Q: The target is a bacterial four helix bundle protein: MPGNAVLYKSFQFAVRIVKLSQHLVKNKKEFVLSKQLLRSGTSIGANVNEAQSAQSHADFIAKMAIASKEARETHYWLLLLCETDYLNSNDSHVLSLLEQSEELIKLIVAIVKSAQQNQTK

The starting nanobody, numbered sequentially, is: QVQLQESGGGLVQPGGSLRLSCAASGFAVGSYFMRWYRQAPGEEREFVAFITSILGSTNYADSVKGRFTISRDNGKNTLYLQMNSLKPEDTAVYFCVAILDDGKKSWGQGTQVTVSS

This is the structural model for those sequences.
């Protein structure tokens, strides 16, 4: 995936979310929140990928905004799983996922702001 | 150069309160995950609380939930830990930690909290 950090990072994050969802199902017998986490966590990259083929400037902004919302939702599920002891907040892998979800939010927000400024010109 | 300096520790009676401060330099506290850890004599370092960078989400160890509050003041570039309803079990050296871009931790030197009956 040439030259697009958010596309690459969102895909790598999705891979990690899939593996975490599998762990929750198999090892923690958590079948409900794991599904929500999987859906939101993989939707980030899916929307970033769709934005690469957006048909208009407004369509690009809309798809990237959805990706941002999905990243915020994924962050929420991770914290909820920590609060309910399905995940350990002291676990370096869990903390790394929280960090990556926020990194994605930061990148996407910056991209949307830049795109919006160009739209008004 | 990243530096963290804790302060506000001391001797307090059970049921009392303290507010710890962690003054940061070389980076903005609002830009990184910040954590508090503690270490009692002869024990391993124990997670206490974290606050995330962008969303400011917080999480606490079960042993401190409802009694401790992590916060930050970006204007003063300072992380705080408000500790209420202190117990003898809270006696420890408290450390603030920043999680840097490469995932490495930057530790403060610690501040002693002693809760004595």

A: All structures and binding outcomes here are computed, not measured.

Q: What does Thr52Ser/Leu55Gly do in the nanobody's CDR2? Both original residues rest against target His75 and hydrogen-bond to Glu102, Leu55 through its backbone. Leu55 also meets target Ile105.

A: Predicted affinity falls, and the model cannot place the mutant reliably. Both side chains shrink, probably leaving this helical surface less covered.

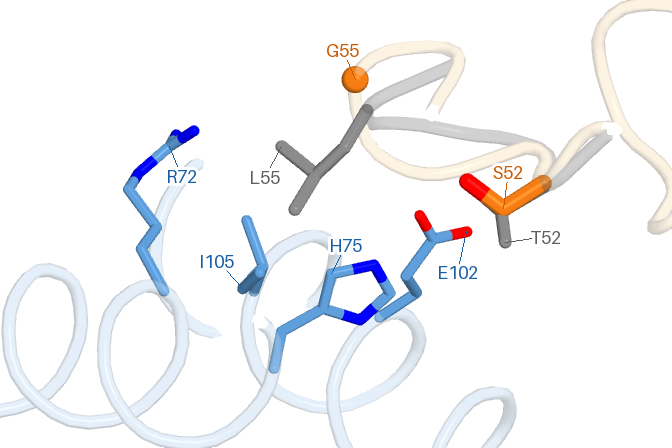
Thr52Ser/Leu55Gly overlaid on the template's pose near target His75, Glu102 and Ile105, with old side chains gray, new ones orange and target residues blue. Dashes in these pictures mark polar contacts in a single prediction; some don't hold up in repeat predictions, and the text doesn't count them.

Q: And Leu55Val alone, at that same His75 and Ile105 patch?

A: It scores below the template, still the starting design, and its pose is uncertain. Valine is hydrophobic too, but may be too short to span the patch.

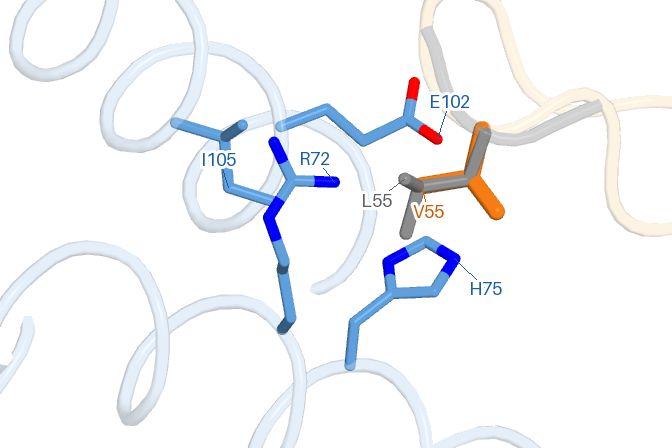
Leu55Val overlaid on the template's pose, with target His75, Glu102 and Ile105.

Q: Gly103 in CDR3 has no lasting contact with the target. What about Gly103Arg?

A: The predicted effect is positive, and this becomes the template. Arginine only grazes target Ser96 and Glu99, though its charge may suit that acidic neighborhood.

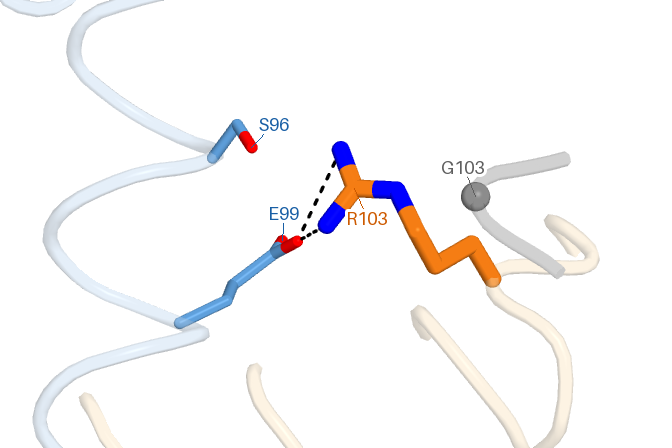
Gly103Arg beside target Ser96 and Glu99.

Q: How does Ile54Pro/Leu55Met fare? Both original backbones hydrogen-bond to target Glu102, and Ile54 lies against Glu102 and Lys106.

A: It is far less likely to bind, by the model, and no dependable pose emerges. Proline has no backbone NH to offer a carboxylate, a plausible cause, although methionine may contribute.

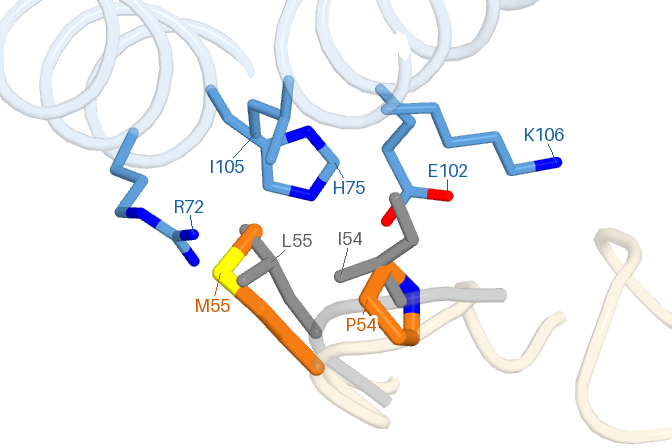
Ile54Pro/Leu55Met overlaid on the template's pose, with target Glu102, Ile105 and Lys106.

Q: What about Ser31Gly/Ser57Asp? Ser31 in CDR1 brushes target Lys106, while Ser57 in CDR2 hydrogen-bonds to His75 and sits against Leu79.

A: Predicted affinity falls steeply, leaving the placement unclear. A charge beside hydrophobic Leu79 could be costly, but the glycine's effect cannot be separated out.

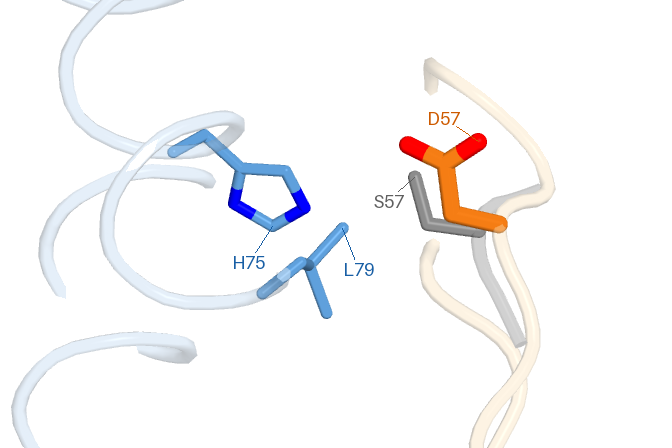
Ser57Asp with target His75 and Leu79.

Q: Arg35 in CDR1 leans on target Leu95, and Arg103 skims Ser96 and Glu99. What comes of Arg35Lys/Arg103Leu?

A: The pair is predicted to diminish binding greatly, and the model settles on no pose. Lysine keeps its position's charge, whereas leucine puts a nonpolar group by polar residues, making it the likelier suspect.

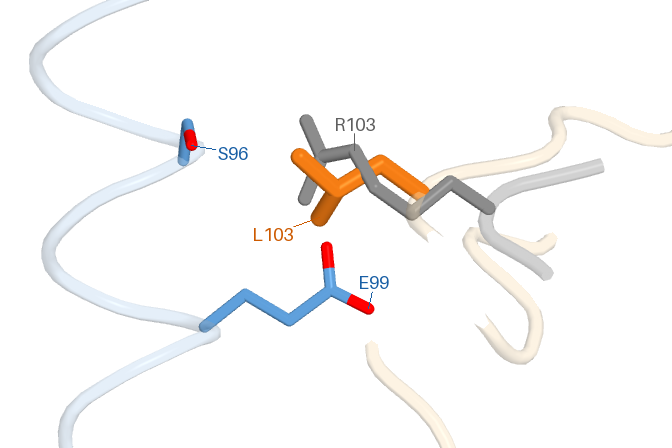
Arg103Leu with target Ser96 and Glu99.

Q: And Thr52Tyr/Ser53His? Thr52 touches target His75 and hydrogen-bonds to Glu102, which Ser53 engages through both backbone and side chain.

A: This scores far below the template, with no trustworthy pose. Rings probably cannot fit where small hydroxyl side chains gather around the glutamate.

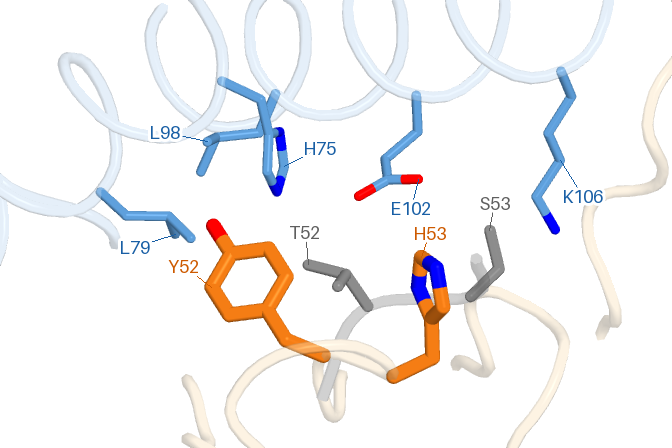
Thr52Tyr/Ser53His with target His75, Leu98 and Glu102.

Q: Ser53Leu/Ser57Asn replaces the serines bonded to target Glu102 and His75, respectively. What happens?

A: The predicted effect is strongly negative, and the binding geometry is unresolved. Leucine's side chain cannot hydrogen-bond, and asparagine may be too large for its site; either could matter.

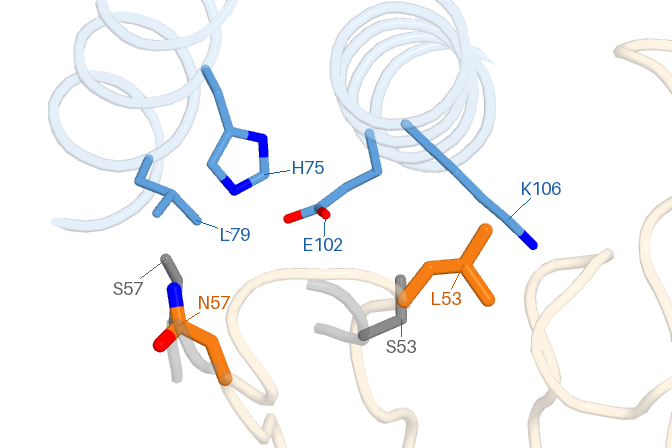
Ser53Leu/Ser57Asn with target His75, Leu79 and Glu102.

Q: Asn59 in CDR2 hydrogen-bonds to Ser89 in a target loop. How does Asn59Arg do?

A: By the model, it is much less likely to bind, and cannot be positioned with confidence. Although target Glu83 is nearby, long arginine may overshoot a site suited to a short amide.

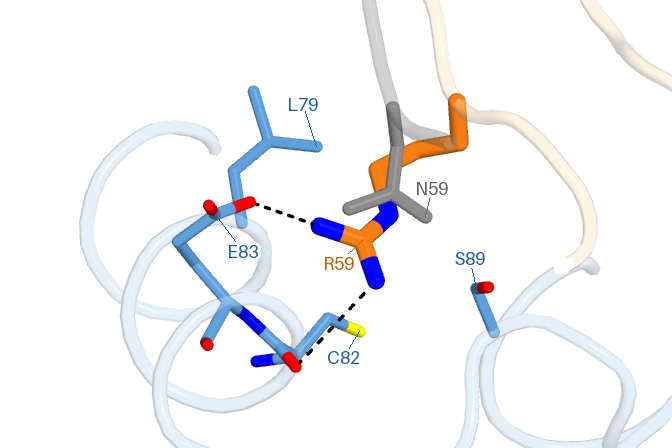
Asn59Arg with target Cys82, Glu83 and Ser89.

Q: What about Asp101Glu/Asp102Gly in CDR3, where neither aspartate holds a steady contact?

A: Predicted affinity rises, and both replacements enter the template. Neither new residue engages the target consistently, and Thr52 loses its packing against target Glu102, so contacts do not explain the gain. Shedding a negative charge near an acidic surface might help.

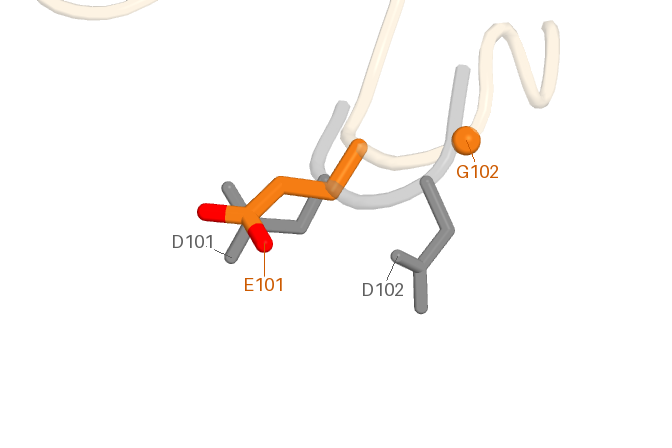
Asp101Glu/Asp102Gly, with no target residue close enough to be drawn.

Q: What does Arg35Lys do by itself, where arginine meets target Leu95?

A: It scores about level with the template and is not kept. Lysine covers Leu95 too, and the nanobody's Arg103 gains a salt bridge to target Glu99. This tolerance points toward Arg103Leu as the earlier pair's problem, although the template has since changed.

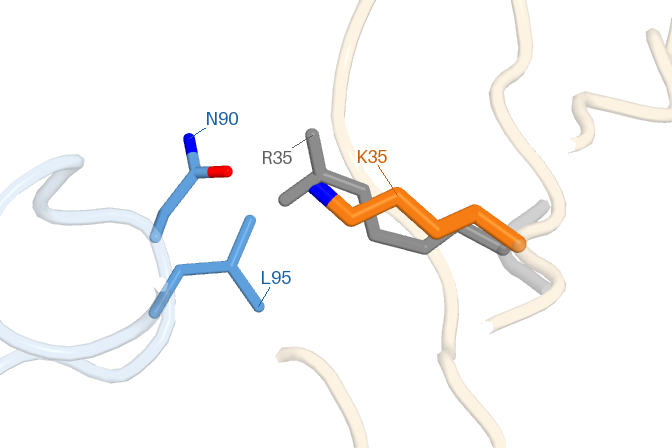
Arg35Lys with target Asn90 and Leu95.

Q: And Ser53Arg/Leu55Pro? Both original residues hydrogen-bond to target Glu102, with Leu55 also covering His75 and Ile105.

A: Predicted affinity falls sharply, and no convincing pose remains. Arginine could attract glutamate, but it is much bulkier than serine, and proline removes a backbone donor. Precise geometry seems to count for more than charge here.

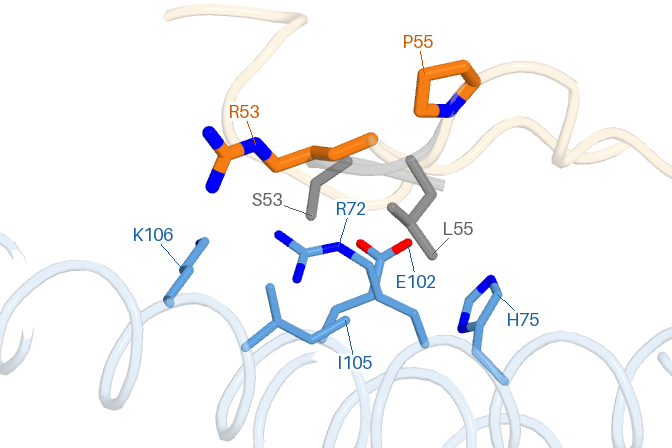
Ser53Arg/Leu55Pro overlaid on the template's pose, with target His75, Glu102 and Ile105.

Q: What of Arg35Lys/Lys104Glu? Arg35 lies against target Leu95, and Lys104 in CDR3 has no regular partner.

A: This is predicted to boost binding greatly and becomes the template. Lys35 now hydrogen-bonds to target Asn90, against which framework Tyr37 also packs. The backbones of the nanobody's Glu101 and Gly102 bond to target Glu99, while Thr52 leaves His75. Since Arg35Lys alone was neutral, Lys104Glu appears decisive, at least alongside it. Glu104 makes no steady contact, so it may work by reshaping CDR3.

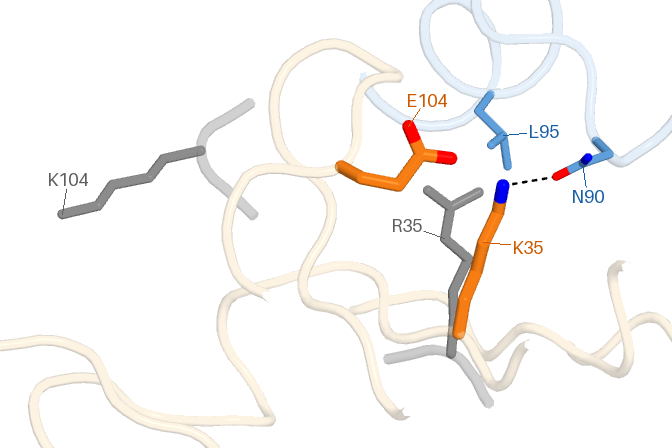
Arg35Lys/Lys104Glu, with target Asn90 and Leu95.

Q: Phe33 in CDR1 covers target Leu98, Glu99 and Glu102, and Thr52 bonds to Glu102. How does Phe33Asn/Thr52Ala fare?

A: The mutant scores well below the template, and its pose is unreliable. It gives up a broad aromatic face and a hydroxyl together, and either loss could be responsible.

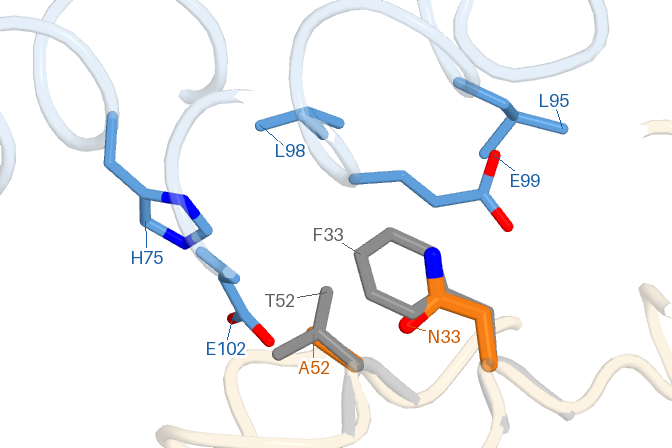
Phe33Asn/Thr52Ala overlaid on the template's pose, with target Leu98, Glu99 and Glu102.

Q: And Thr52Asn/Leu55Trp, at the residues holding target Glu102 and, for Leu55, His75 and Ile105?

A: The predicted effect is heavily negative, with no clear placement. Tryptophan may crowd the patch, and asparagine may misalign the hydrogen bond.

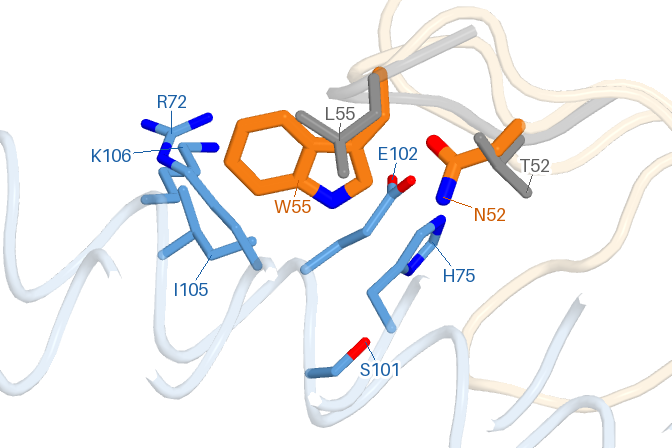
Thr52Asn/Leu55Trp overlaid on the template's pose, with target His75, Glu102 and Ile105.

Q: What about Thr52Ser/Leu100Val? Thr52 bonds to target Glu102, while Leu100 in CDR3 only brushes Glu99.

A: It is less likely to bind, by the model. Serine keeps the bond, valine keeps the light touch, and Lys35 gains contact with target Leu95. However, Tyr37 loses its packing on target Asn90, as does Phe50 on Leu98. The smaller side chains perhaps support their neighbors less well.

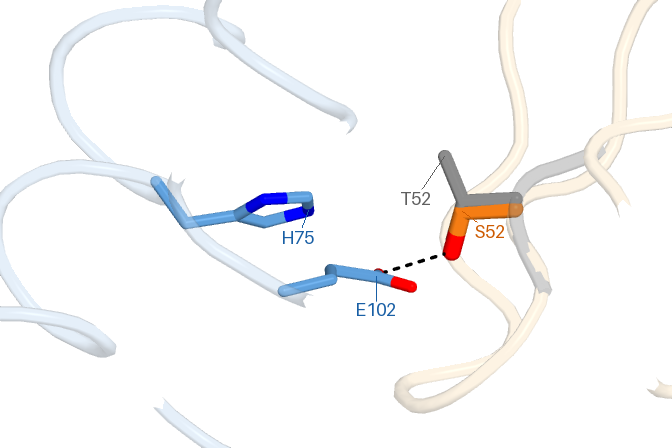
Thr52Ser with target His75 and Glu102.

Q: Glu101Asp/Gly102Asp restores the nanobody's original aspartates, where the backbone now bonds to target Glu99. What follows?

A: Predicted affinity falls a long way. Both backbone bonds disappear: Asp101 merely grazes Glu99, and Asp102 brings a like charge close to it. Leu55 also leaves target Ile105, though Lys35 picks up Leu95. Repulsion and the loss of glycine's flexibility probably keep CDR3 from settling.

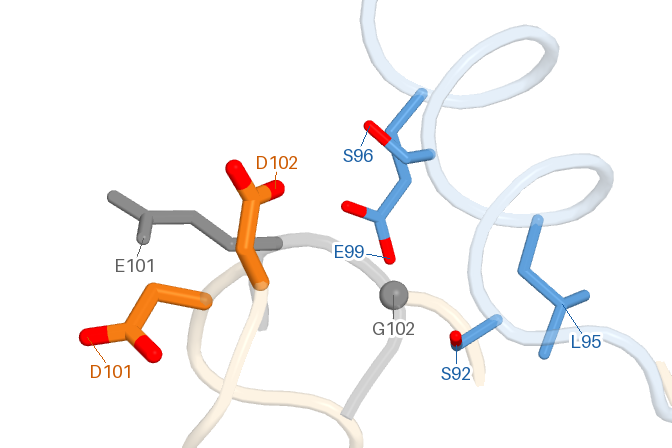
Glu101Asp/Gly102Asp with target Leu95, Ser96 and Glu99.

Q: Phe50 in CDR2 nestles among target Leu79, Ser89, Leu95 and Leu98. What does Phe50His do?

A: It is predicted to diminish binding severely, and the pose becomes uncertain. Histidine is a ring too, but a smaller, more polar one, likely a poor match for these leucines.

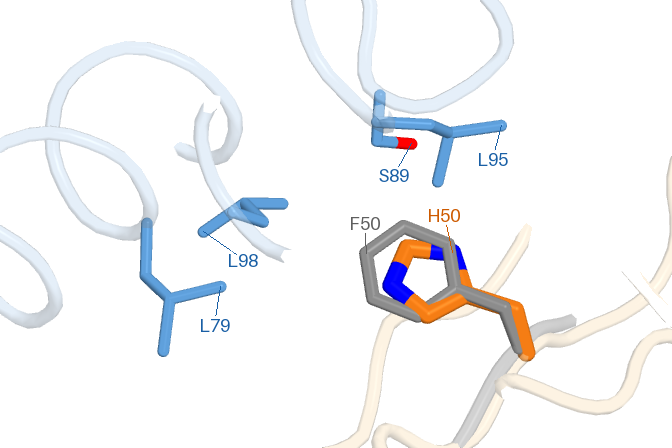
Phe50His with target Leu79, Ser89, Leu95 and Leu98.

Q: Which design comes out best overall?

A: The one carrying Arg35Lys/Asp101Glu/Asp102Gly/Gly103Arg/Lys104Glu. It scores far above the start, with a confidently modelled interface: QVQLQESGGGLVQPGGSLRLSCAASGFAVGSYFMKWYRQAPGEEREFVAFITSILGSTNYADSVKGRFTISRDNGKNTLYLQMNSLKPEDTAVYFCVAILEGREKSWGQGTQVTVSS

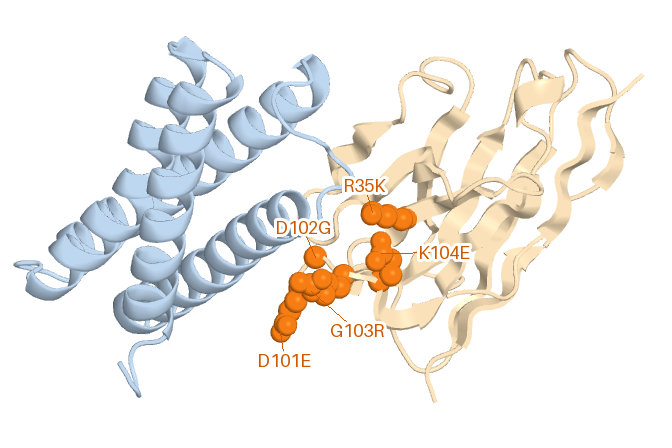
The final complex, with the target pale blue, the nanobody pale orange and side chains that differ from the start as orange spheres.

Q: What does this target want from a binder?

A: The predictions favor phenylalanines at nanobody positions 33 and 50 over the target's leucine-rich patch. Around target Glu102, they favor small hydroxyl side chains at 52 and 53, free backbone NH groups at 54 and 55, and leucine at 55 reaching His75 and Ile105. Short polar residues suit 57 and 59, with serine meeting target His75 and asparagine meeting Ser89, while the nanobody's Lys35, Tyr37 and Phe47 surround target Asn90.

In CDR3, they favor Glu101 and Gly102 presenting their backbone to target Glu99, followed by Arg103 and Glu104, whose benefit may be indirect. They disfavor proline or added bulk in CDR2, a shorter side chain at 55, a polar ring at 50, and the aspartate pair beside target Glu99.